# Fitting a minibinder to a MarR regulator

The binding site on this MarR-family DNA-binding transcriptional regulator from Actinomycetota poses a mixed chemical problem. A greasy helical stretch of leucine, valine and methionine lies beside a surface rich in arginine and glutamate. A binder has to cover the first while finding partners for the charges on the second.

Target sequence: MVDGLGGLGEDEQRAWQGLLAVMLVGIPQVERTFRAHGLVHIEYGLLNALAGRPLRLSDLAAVGNVSISRLSHRVSKLVDRGYVRLRPDASDGRASVAEITDEGRAVIAAIAPHHARALREVLFDHLSPEQTVALADAMQVVGTKLGACLDGRPPGEDRAGDTTAPGRDH

Starting 75-residue minibinder: STQELFLSILRNFREYVAEEFHSEDGDETVPFIDKLISLLESPDGGSEEALTIAFHGMERLVPILADLEMNAEDN

Co-folded model of the target and the binder:
Amino acid sequence: MVDGLGGLGEDEQRAWQGLLAVMLVGIPQVERTFRAHGLVHIEYGLLNALAGRPLRLSDLAAVGNVSISRLSHRVSKLVDRGYVRLRPDASDGRASVAEITDEGRAVIAAIAPHHARALREVLFDHLSPEQTVALADAMQVVGTKLGACLDGRPPGEDRAGDTTAPGRDH
Amino acid sequence: STQELFLSILRNFREYVAEEFHSEDGDETVPFIDKLISLLESPDGGSEEALTIAFHGMERLVPILADLEMNAEDN
């Protein structure tokens, strides 16, 4: 393989190349699904986050890992389309809280089956059930570590024998 | 081959960028992808040096994609 990845073993290099293919070829195919409904991926993600609960714009920006100014631009477009409404935060009237509307819920529900189909076509239809489970376990470990660093996950949640993180107890 | 895989990735990504992020959004991205493709298509495109350069180029395209999607207008 390429020596420019000199710290990575052969299996790690192959895995990383596969991830690049997913990110640069697979994800773009999935994005076409959102664009067919007049949305881009970040907007679909924002609406799904808000479907769980209303969020301050600052919290929503953290979820999307984007600046508040970039987030505000996207939110304003969603408001203009009637998918999101804004209200003052009860605890700080200068802060804004975003809330999904019934129309916003309807549009993400309309997209969901096409999104799932696109993901299957790009990724999951190519994997065995065993490979899908292995991928899920691996990505949960990585995602939890990345999220835990951002979350400040409580140390008191010591769960020796916990099966939620494959690399620890599986 | 690794060279063929990288070319496939780059050509598919180039098409996506060109189709979805018209000339206003594709300011430096399509030409950058074209440079990586040209490197891999050259007589030495299968060399470890060429593959390493293209690989790091593809890694740089990941955050570029994120910026393109974040800044995309619905057209």
């Amino acid at each position: 393989m390429v020596d420019g990845l000199g710290g990575l073993g052969e299996d790690e290099q192959r895995a990383w190349q596969g991830l690049l293919a997913v990110m640069l070829v697979g994800i773009p195919q999935v994005e076409r699904t959102f664009r067919a409904h007049g949305l881009v991926h970040i907007e679909y993600g924002l609406l799904n986050a808000l479907a769980g609960r209303p969020l301050r714009l600052s919290d929503l920006a953290a979820v999307g890992n984007v600046s508040i100014s970039r987030l505000s631009h996207r939110v304003s477009k969603l408001v203009d389309r009637g998918y999101v409404r804004l209200r003052p935060d009860a605890s700080d009237g200068r802060a804004s809280v975003a809330e999904i509307t019934d129309e916003g819920r309807a549009v993400i529900a309309a997209i969901a089956p096409h999104h799932a189909r696109a993901l299957r076509e790009v990724l999951f239809d190519h994997l065995s059930p065993e490979q899908t489970v292995a991928l899920a376990d691996a990505m949960q470990v990585v995602g939890t570590k990345l999220g835990a660093c951002l979350d400040g996950r409580p140390p008191g949640e010591d769960r020796a024998g916990d099966t939620t993180a494959p690399g620890r107890d599986h | 081959s690794t060279q063929e895989l990288f070319l496939s990735i780059l050509r598919n990504f180039r098409e996506y960028v060109a189709e979805e992020f018209h000339s206003e959004d594709g300011d430096e991205t399509v030409p950058f992808i074209d440079k990586l493709i040209s490197l891999l298509e050259s007589p030495d495109g299968g060399s470890e040096e060429a593959l390493t350069i293209a690989f790091h180029g593809m890694e740089r395209l990941v955050p570029i994609l994120a910026d393109l999607e974040m800044n995309a207008e619905d057209n």

Every structure and outcome here comes from computation rather than measurement. Each variant mutates the working design, meaning the best binder so far.

## 1. Phe21 to Met and Asn71 to Ile

With these mutations, the binder is expected to bind just as tightly. Loop residue Phe21 rests against the target's Arg35, while Asn71 in helix 3 only grazes its Arg70 and Arg74. Neither replacement makes a lasting contact, which suggests that the originals contribute little. The working design stays.

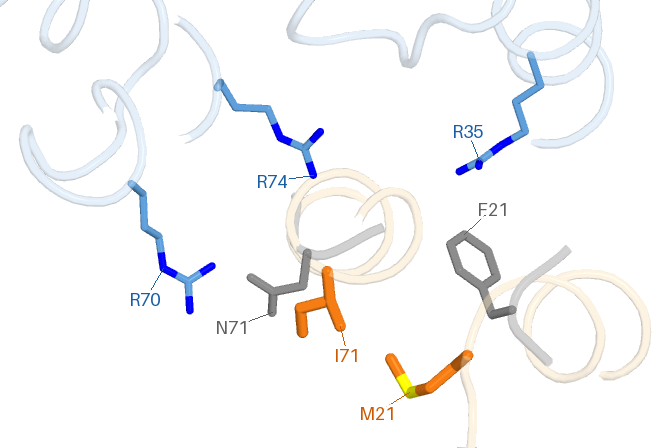
Asn71 to Ile and Phe21 to Met near target Arg35, Arg70 and Arg74, with old side chains gray, new ones orange and target residues blue. In every panel, a dashed line is a polar contact in that particular model; the text follows the consensus of the predictions, so the two can differ.

## 2. Tyr16 to Phe

In the Tyr16 to Phe variant, predicted binding is as strong as in the working design. Without its hydroxyl, this helix 1 ring still covers target Pro28 and Glu31 but leaves Arg32. The remaining packing seems sufficient here, and Tyr16 stays.

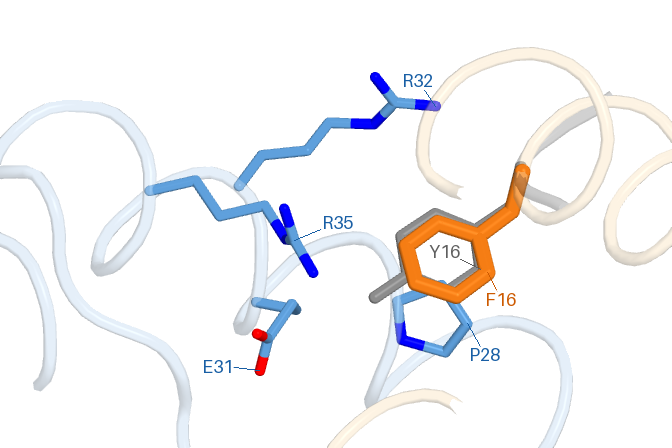
Tyr16 to Phe beside target Pro28, Glu31 and Arg32.

## 3. Thr52 to Ser and Ile64 to Leu

If this helix 3 pair is tested, it is predicted to come out level with the working design. Position 52 only brushes target Gly4 before and after, and position 64 has no regular partner. Such conservative swaps probably have little to disturb, and neither is kept.

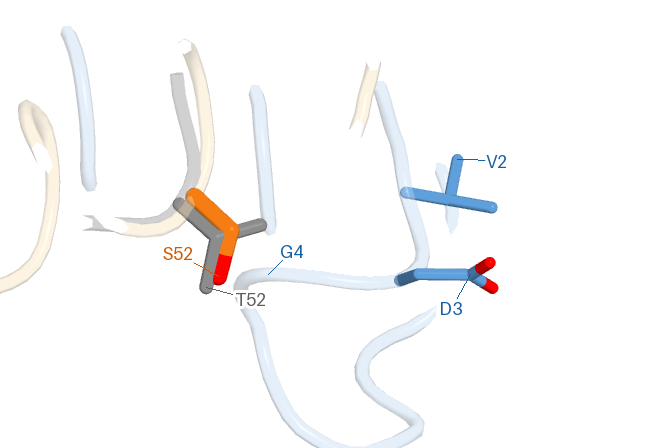
Thr52 to Ser near target Val2, Asp3 and Gly4.

## 4. Phe55 to Met

For Phe55 to Met, the computed binding verdict is favorable. In helix 3, Phe55 touches target Leu5, Trp16, Gln17 and Leu20. Methionine keeps only Leu5 and Trp16, but the binder's Phe6 and Leu51 now reach target Leu5, and its Met58 reaches target Leu20. A slimmer, flexible side chain may let the surrounding residues settle closer. This becomes the working design.

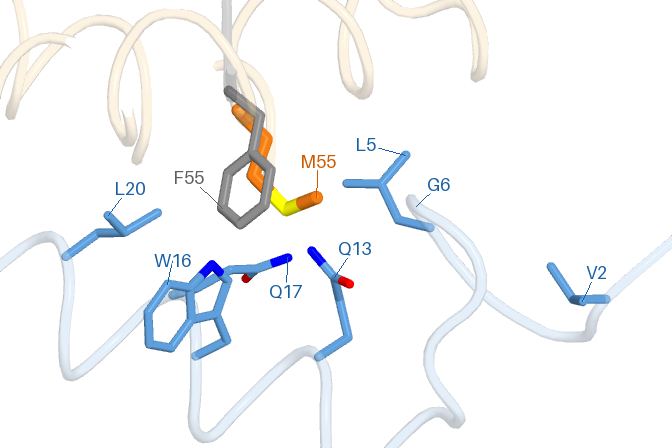
Phe55 to Met among target Leu5, Trp16, Gln17 and Leu20.

## 5. Glu48 to Lys, Leu51 to Pro, Leu61 to Met and Glu69 to Arg

If the binder takes on these helix 3 mutations, its predicted engagement is severely impaired. The binder shifts on the target. Arg69 forfeits glutamate's salt bridge to target Arg35, Pro51 loses target Leu5, and Lys48 finds no partner, while Met61 still meets target Leu24. Proline in a helix and charge reversal near an arginine are both plausible causes, though neither is isolated. The set is dropped.

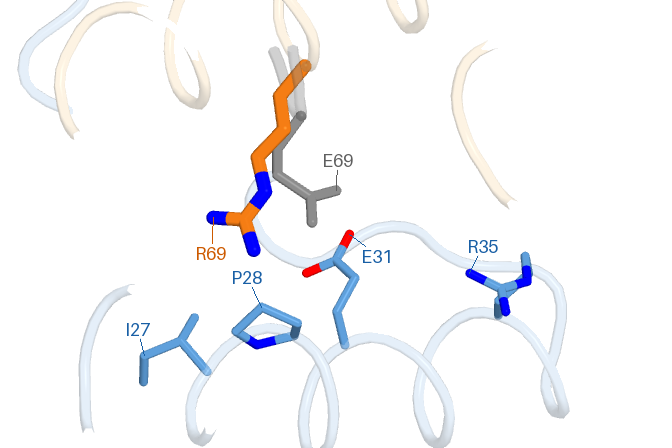
Glu69 to Arg near target Ile27, Pro28, Glu31 and Arg35.

## 6. Glu48 to Asp and Leu65 to His

Carrying these helix 3 mutations, the binder is predicted to bind better than the working design. Leu65 only skims the target, whereas His65 sits against its Pro28 and hydrogen-bonds to its Glu31. The binder's Tyr16 also gains a hydrogen bond to that glutamate. Position 48 remains marginal, so histidine is the likelier contributor, although it is not tested alone. Both mutations carry forward.

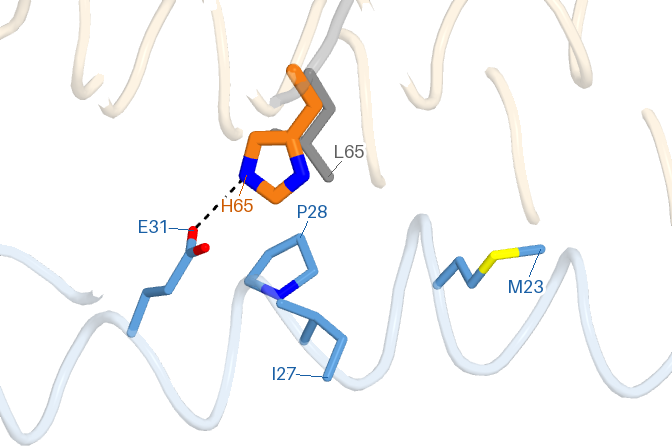
Leu65 to His beside target Met23, Ile27, Pro28 and Glu31.

## 7. Asn12 to Ile, Tyr16 to Gln, Leu51 to Met and Met55 to Ile

With these four mutations, the binder is expected to bind less tightly. In helix 1, Ile12 retains target Val25, but Gln16 keeps only target Pro28, giving up Arg32 and the hydrogen bond to Glu31. In helix 3, Met51 loses target Leu5 and Ile55 loses target Trp16. Thinner packing along both helices may explain the decline, and nothing is kept.

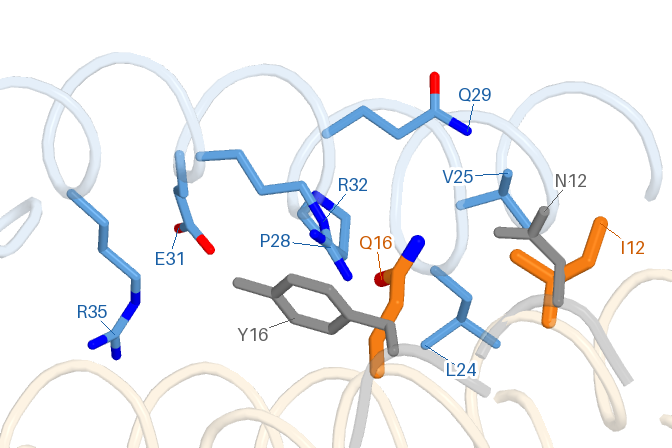
Tyr16 to Gln and Asn12 to Ile facing target Val25, Pro28, Glu31 and Arg32.

## 8. Ile9 to Phe, Glu19 to Tyr, Val62 to Tyr and Met70 to Tyr

In this variant, predicted binding is far weaker than in the working design. Beforehand, Ile9 in helix 1 and Val62 in helix 3 cover the patch around target Leu24, Glu19 pairs with target Arg32, and Met70 nestles among target Ile42, Val66 and Arg70. The variant cannot be placed reliably, so its contacts are unknown. The added rings may overcrowd the interface. All four are discarded.

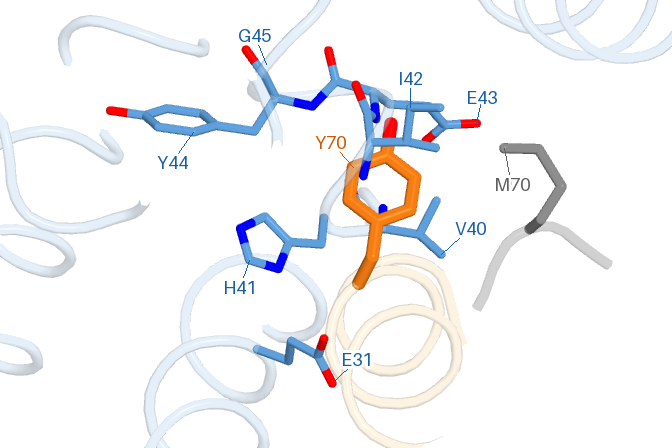
Met70 to Tyr, overlaid on the earlier design's pose, near target Val40, His41 and Ile42.

## 9. Phe13 to Tyr and His65 to Tyr

If this pair is tested, it is expected to fall far behind the working design. Tyr13 in helix 1 still covers target Leu24 and Pro28, and Tyr65 still hydrogen-bonds to target Glu31. Nearby, however, the binder's Tyr16 loses its hydrogen bond to that glutamate, and its Glu20 loses a salt bridge to target Arg32. Extra bulk may displace these neighbors, though the contacts hardly explain so large a drop. Neither mutation is kept.

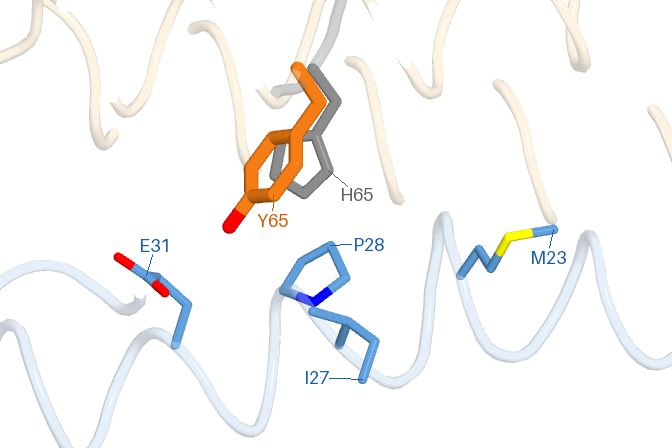
His65 to Tyr beside target Ile27, Pro28 and Glu31.

## 10. Asn71 to Asp and Glu73 to Asp

For these mutations near the binder's C-terminus, the computed verdict is neutral. Asp71 turns a glancing contact with target Arg70 into a salt bridge, while loop position 73 stays at the fringe of target Lys77. Exposed ion pairs compete with water, which may be why this one adds little. The working design stands.

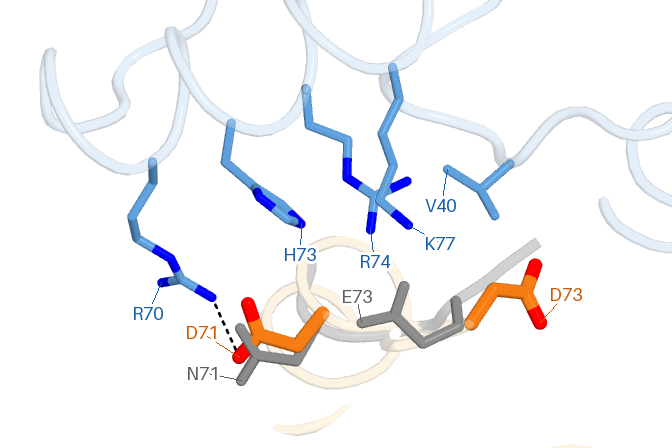
Asn71 to Asp and Glu73 to Asp near target Arg70, Arg74 and Lys77.

## 11. Phe6 to Tyr and Met55 to Val

If the binder takes on this pair, its modelled engagement is preserved. Tyr6 in helix 1 adds a hydrogen bond to target Gln17 but leaves target Leu5. The shorter Val55 holds that leucine and loses target Trp16. Gains and losses may cancel, and the pair is not adopted.

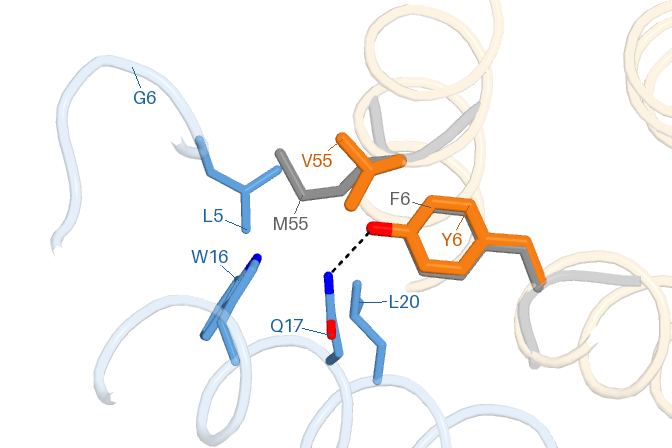
Met55 to Val and Phe6 to Tyr around target Leu5, Trp16 and Gln17.

## 12. Phe6 to Tyr, Met55 to Leu, Asp67 to Glu and Asp74 to Pro

Carrying these four mutations, the binder is predicted to bind better than the working design. In the binder's tail, Asp74 sits near a like charge, target Glu43. Proline removes that charge and lies against target Gly38, Leu39 and Val40. Tyr6 again hydrogen-bonds to target Gln17, Leu55 trades target Trp16 for Gly4, and Glu67 maintains the salt bridge to target Arg70. Replacing repulsion with packing is a plausible explanation, but no single mutation can claim the gain. All four carry forward.

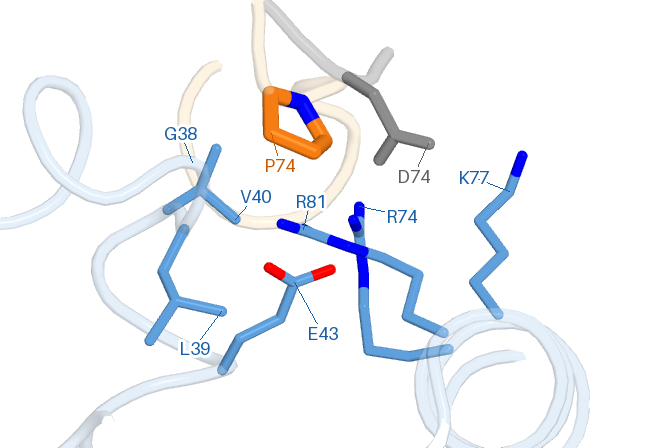
Asp74 to Pro beside target Gly38, Leu39, Val40 and Glu43.

## 13. Leu61 to Phe

With Leu61 to Phe, the binder is expected to bind less tightly. Either side chain reaches from helix 3 to target Leu24, but with the ring present, the binder's Phe13 loses target Pro28. The larger residue probably crowds the spot where the binder's helices meet the target. Leu61 stays.

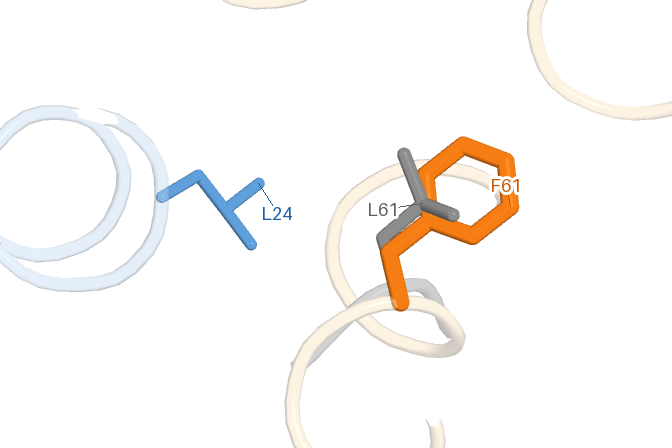
Leu61 to Phe next to target Leu24.

## 14. Met58 to Leu

In the Met58 to Leu variant, modelled binding is as strong as in the working design. Both residues lean from helix 3 onto target Leu24, suggesting that either medium-sized hydrophobic side chain serves. Met58 is retained.

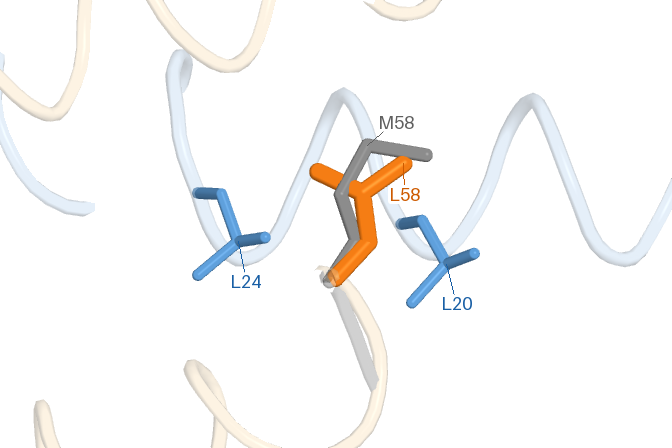
Met58 to Leu near target Leu20 and Leu24.

## 15. Glu69 to Leu and Pro74 to Ser

If this pair is tested, it is predicted to finish behind the working design. Leu69 removes a like charge near target Glu31, but sacrifices a salt bridge to target Arg35 and a hydrogen bond to the backbone of target His41. The binder's Tyr16 and His65 also lose their hydrogen bonds to target Glu31. Ser74 exchanges some of proline's packing for hydrogen bonds to target Glu43 and Arg81, apparently too little compensation. Neither is kept.

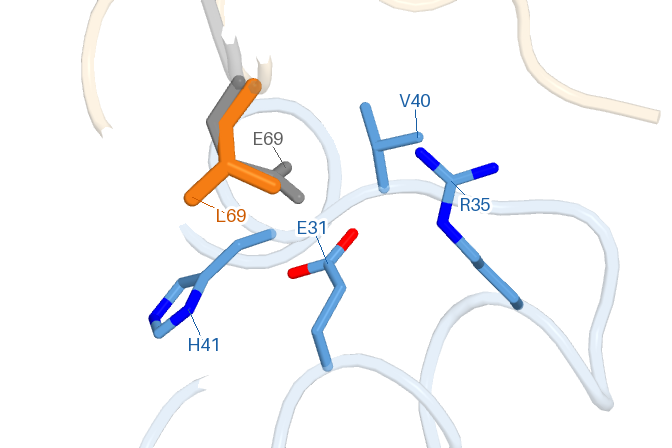
Glu69 to Leu among target Glu31, Arg35, Val40 and His41.

## 16. Asp48 to Leu, Leu55 to Tyr, Met58 to Ile and His65 to Phe

For this helix 3 set, the computed verdict is unfavorable. Position 48 moves from target Met1 to Val2, and position 58 from target Leu24 to Leu20. Tyr55 gains target Trp16 and Leu20, while Phe65 covers more hydrophobic surface but cannot hydrogen-bond to target Glu31. The binder's Tyr16 loses its bond to that glutamate too. Lost polar pairing and renewed bulk at position 55 may outweigh the added packing. The set is dropped.

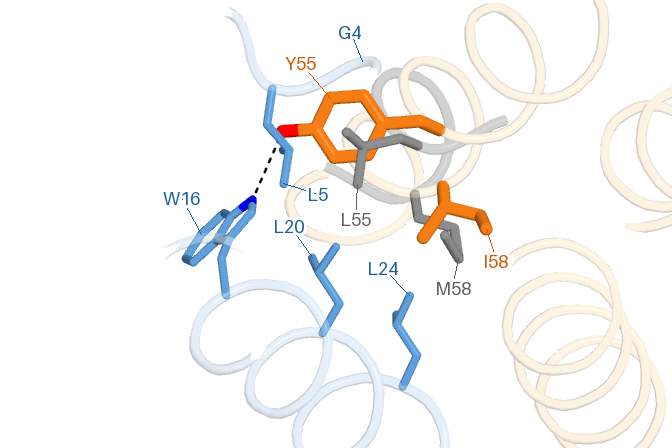
Leu55 to Tyr and Met58 to Ile near target Leu5, Trp16, Leu20 and Leu24.

## What this target wants

The best design is variant 12, predicted to bind far better than the start. It carries Phe6 to Tyr, Glu48 to Asp, Phe55 to Leu, Leu65 to His, Asp67 to Glu and Asp74 to Pro.

Final sequence: STQELYLSILRNFREYVAEEFHSEDGDETVPFIDKLISLLESPDGGSDEALTIALHGMERLVPIHAELEMNAEPN

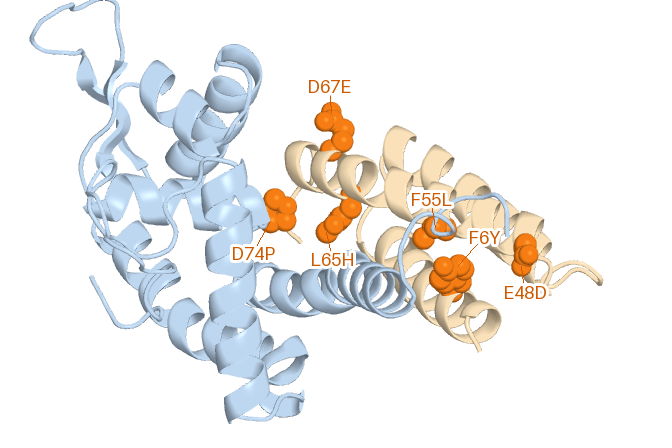
The final complex, with the target pale blue, the binder pale orange and side chains that differ from the start as orange spheres.

The predictions favor a close hydrophobic fit around target Leu24, supplied by the binder's Ile9, Phe13, Leu61 and Val62, with methionine or leucine at position 58. Position 55 does well with a medium-sized, nonaromatic side chain against target Leu5. Farther along, the binder's Met70 and Pro74 cover the surface near target Ile42 and Val40.

On the charged side, the favored designs give target Glu31 hydrogen bonds from the binder's Tyr16 and His65. They also meet target Arg32, Arg35 and Arg70 with acidic residues at binder positions 19, 20, 67 and 69.

The predictions argue against phenylalanine at positions 55 and 61. Less directly, since those mutations come in groups, they discourage further large rings in the interface, proline within helix 3, and replacing the binder's His65 or Glu69. Overall, they favor side chains that fit while leaving their neighbors' contacts intact.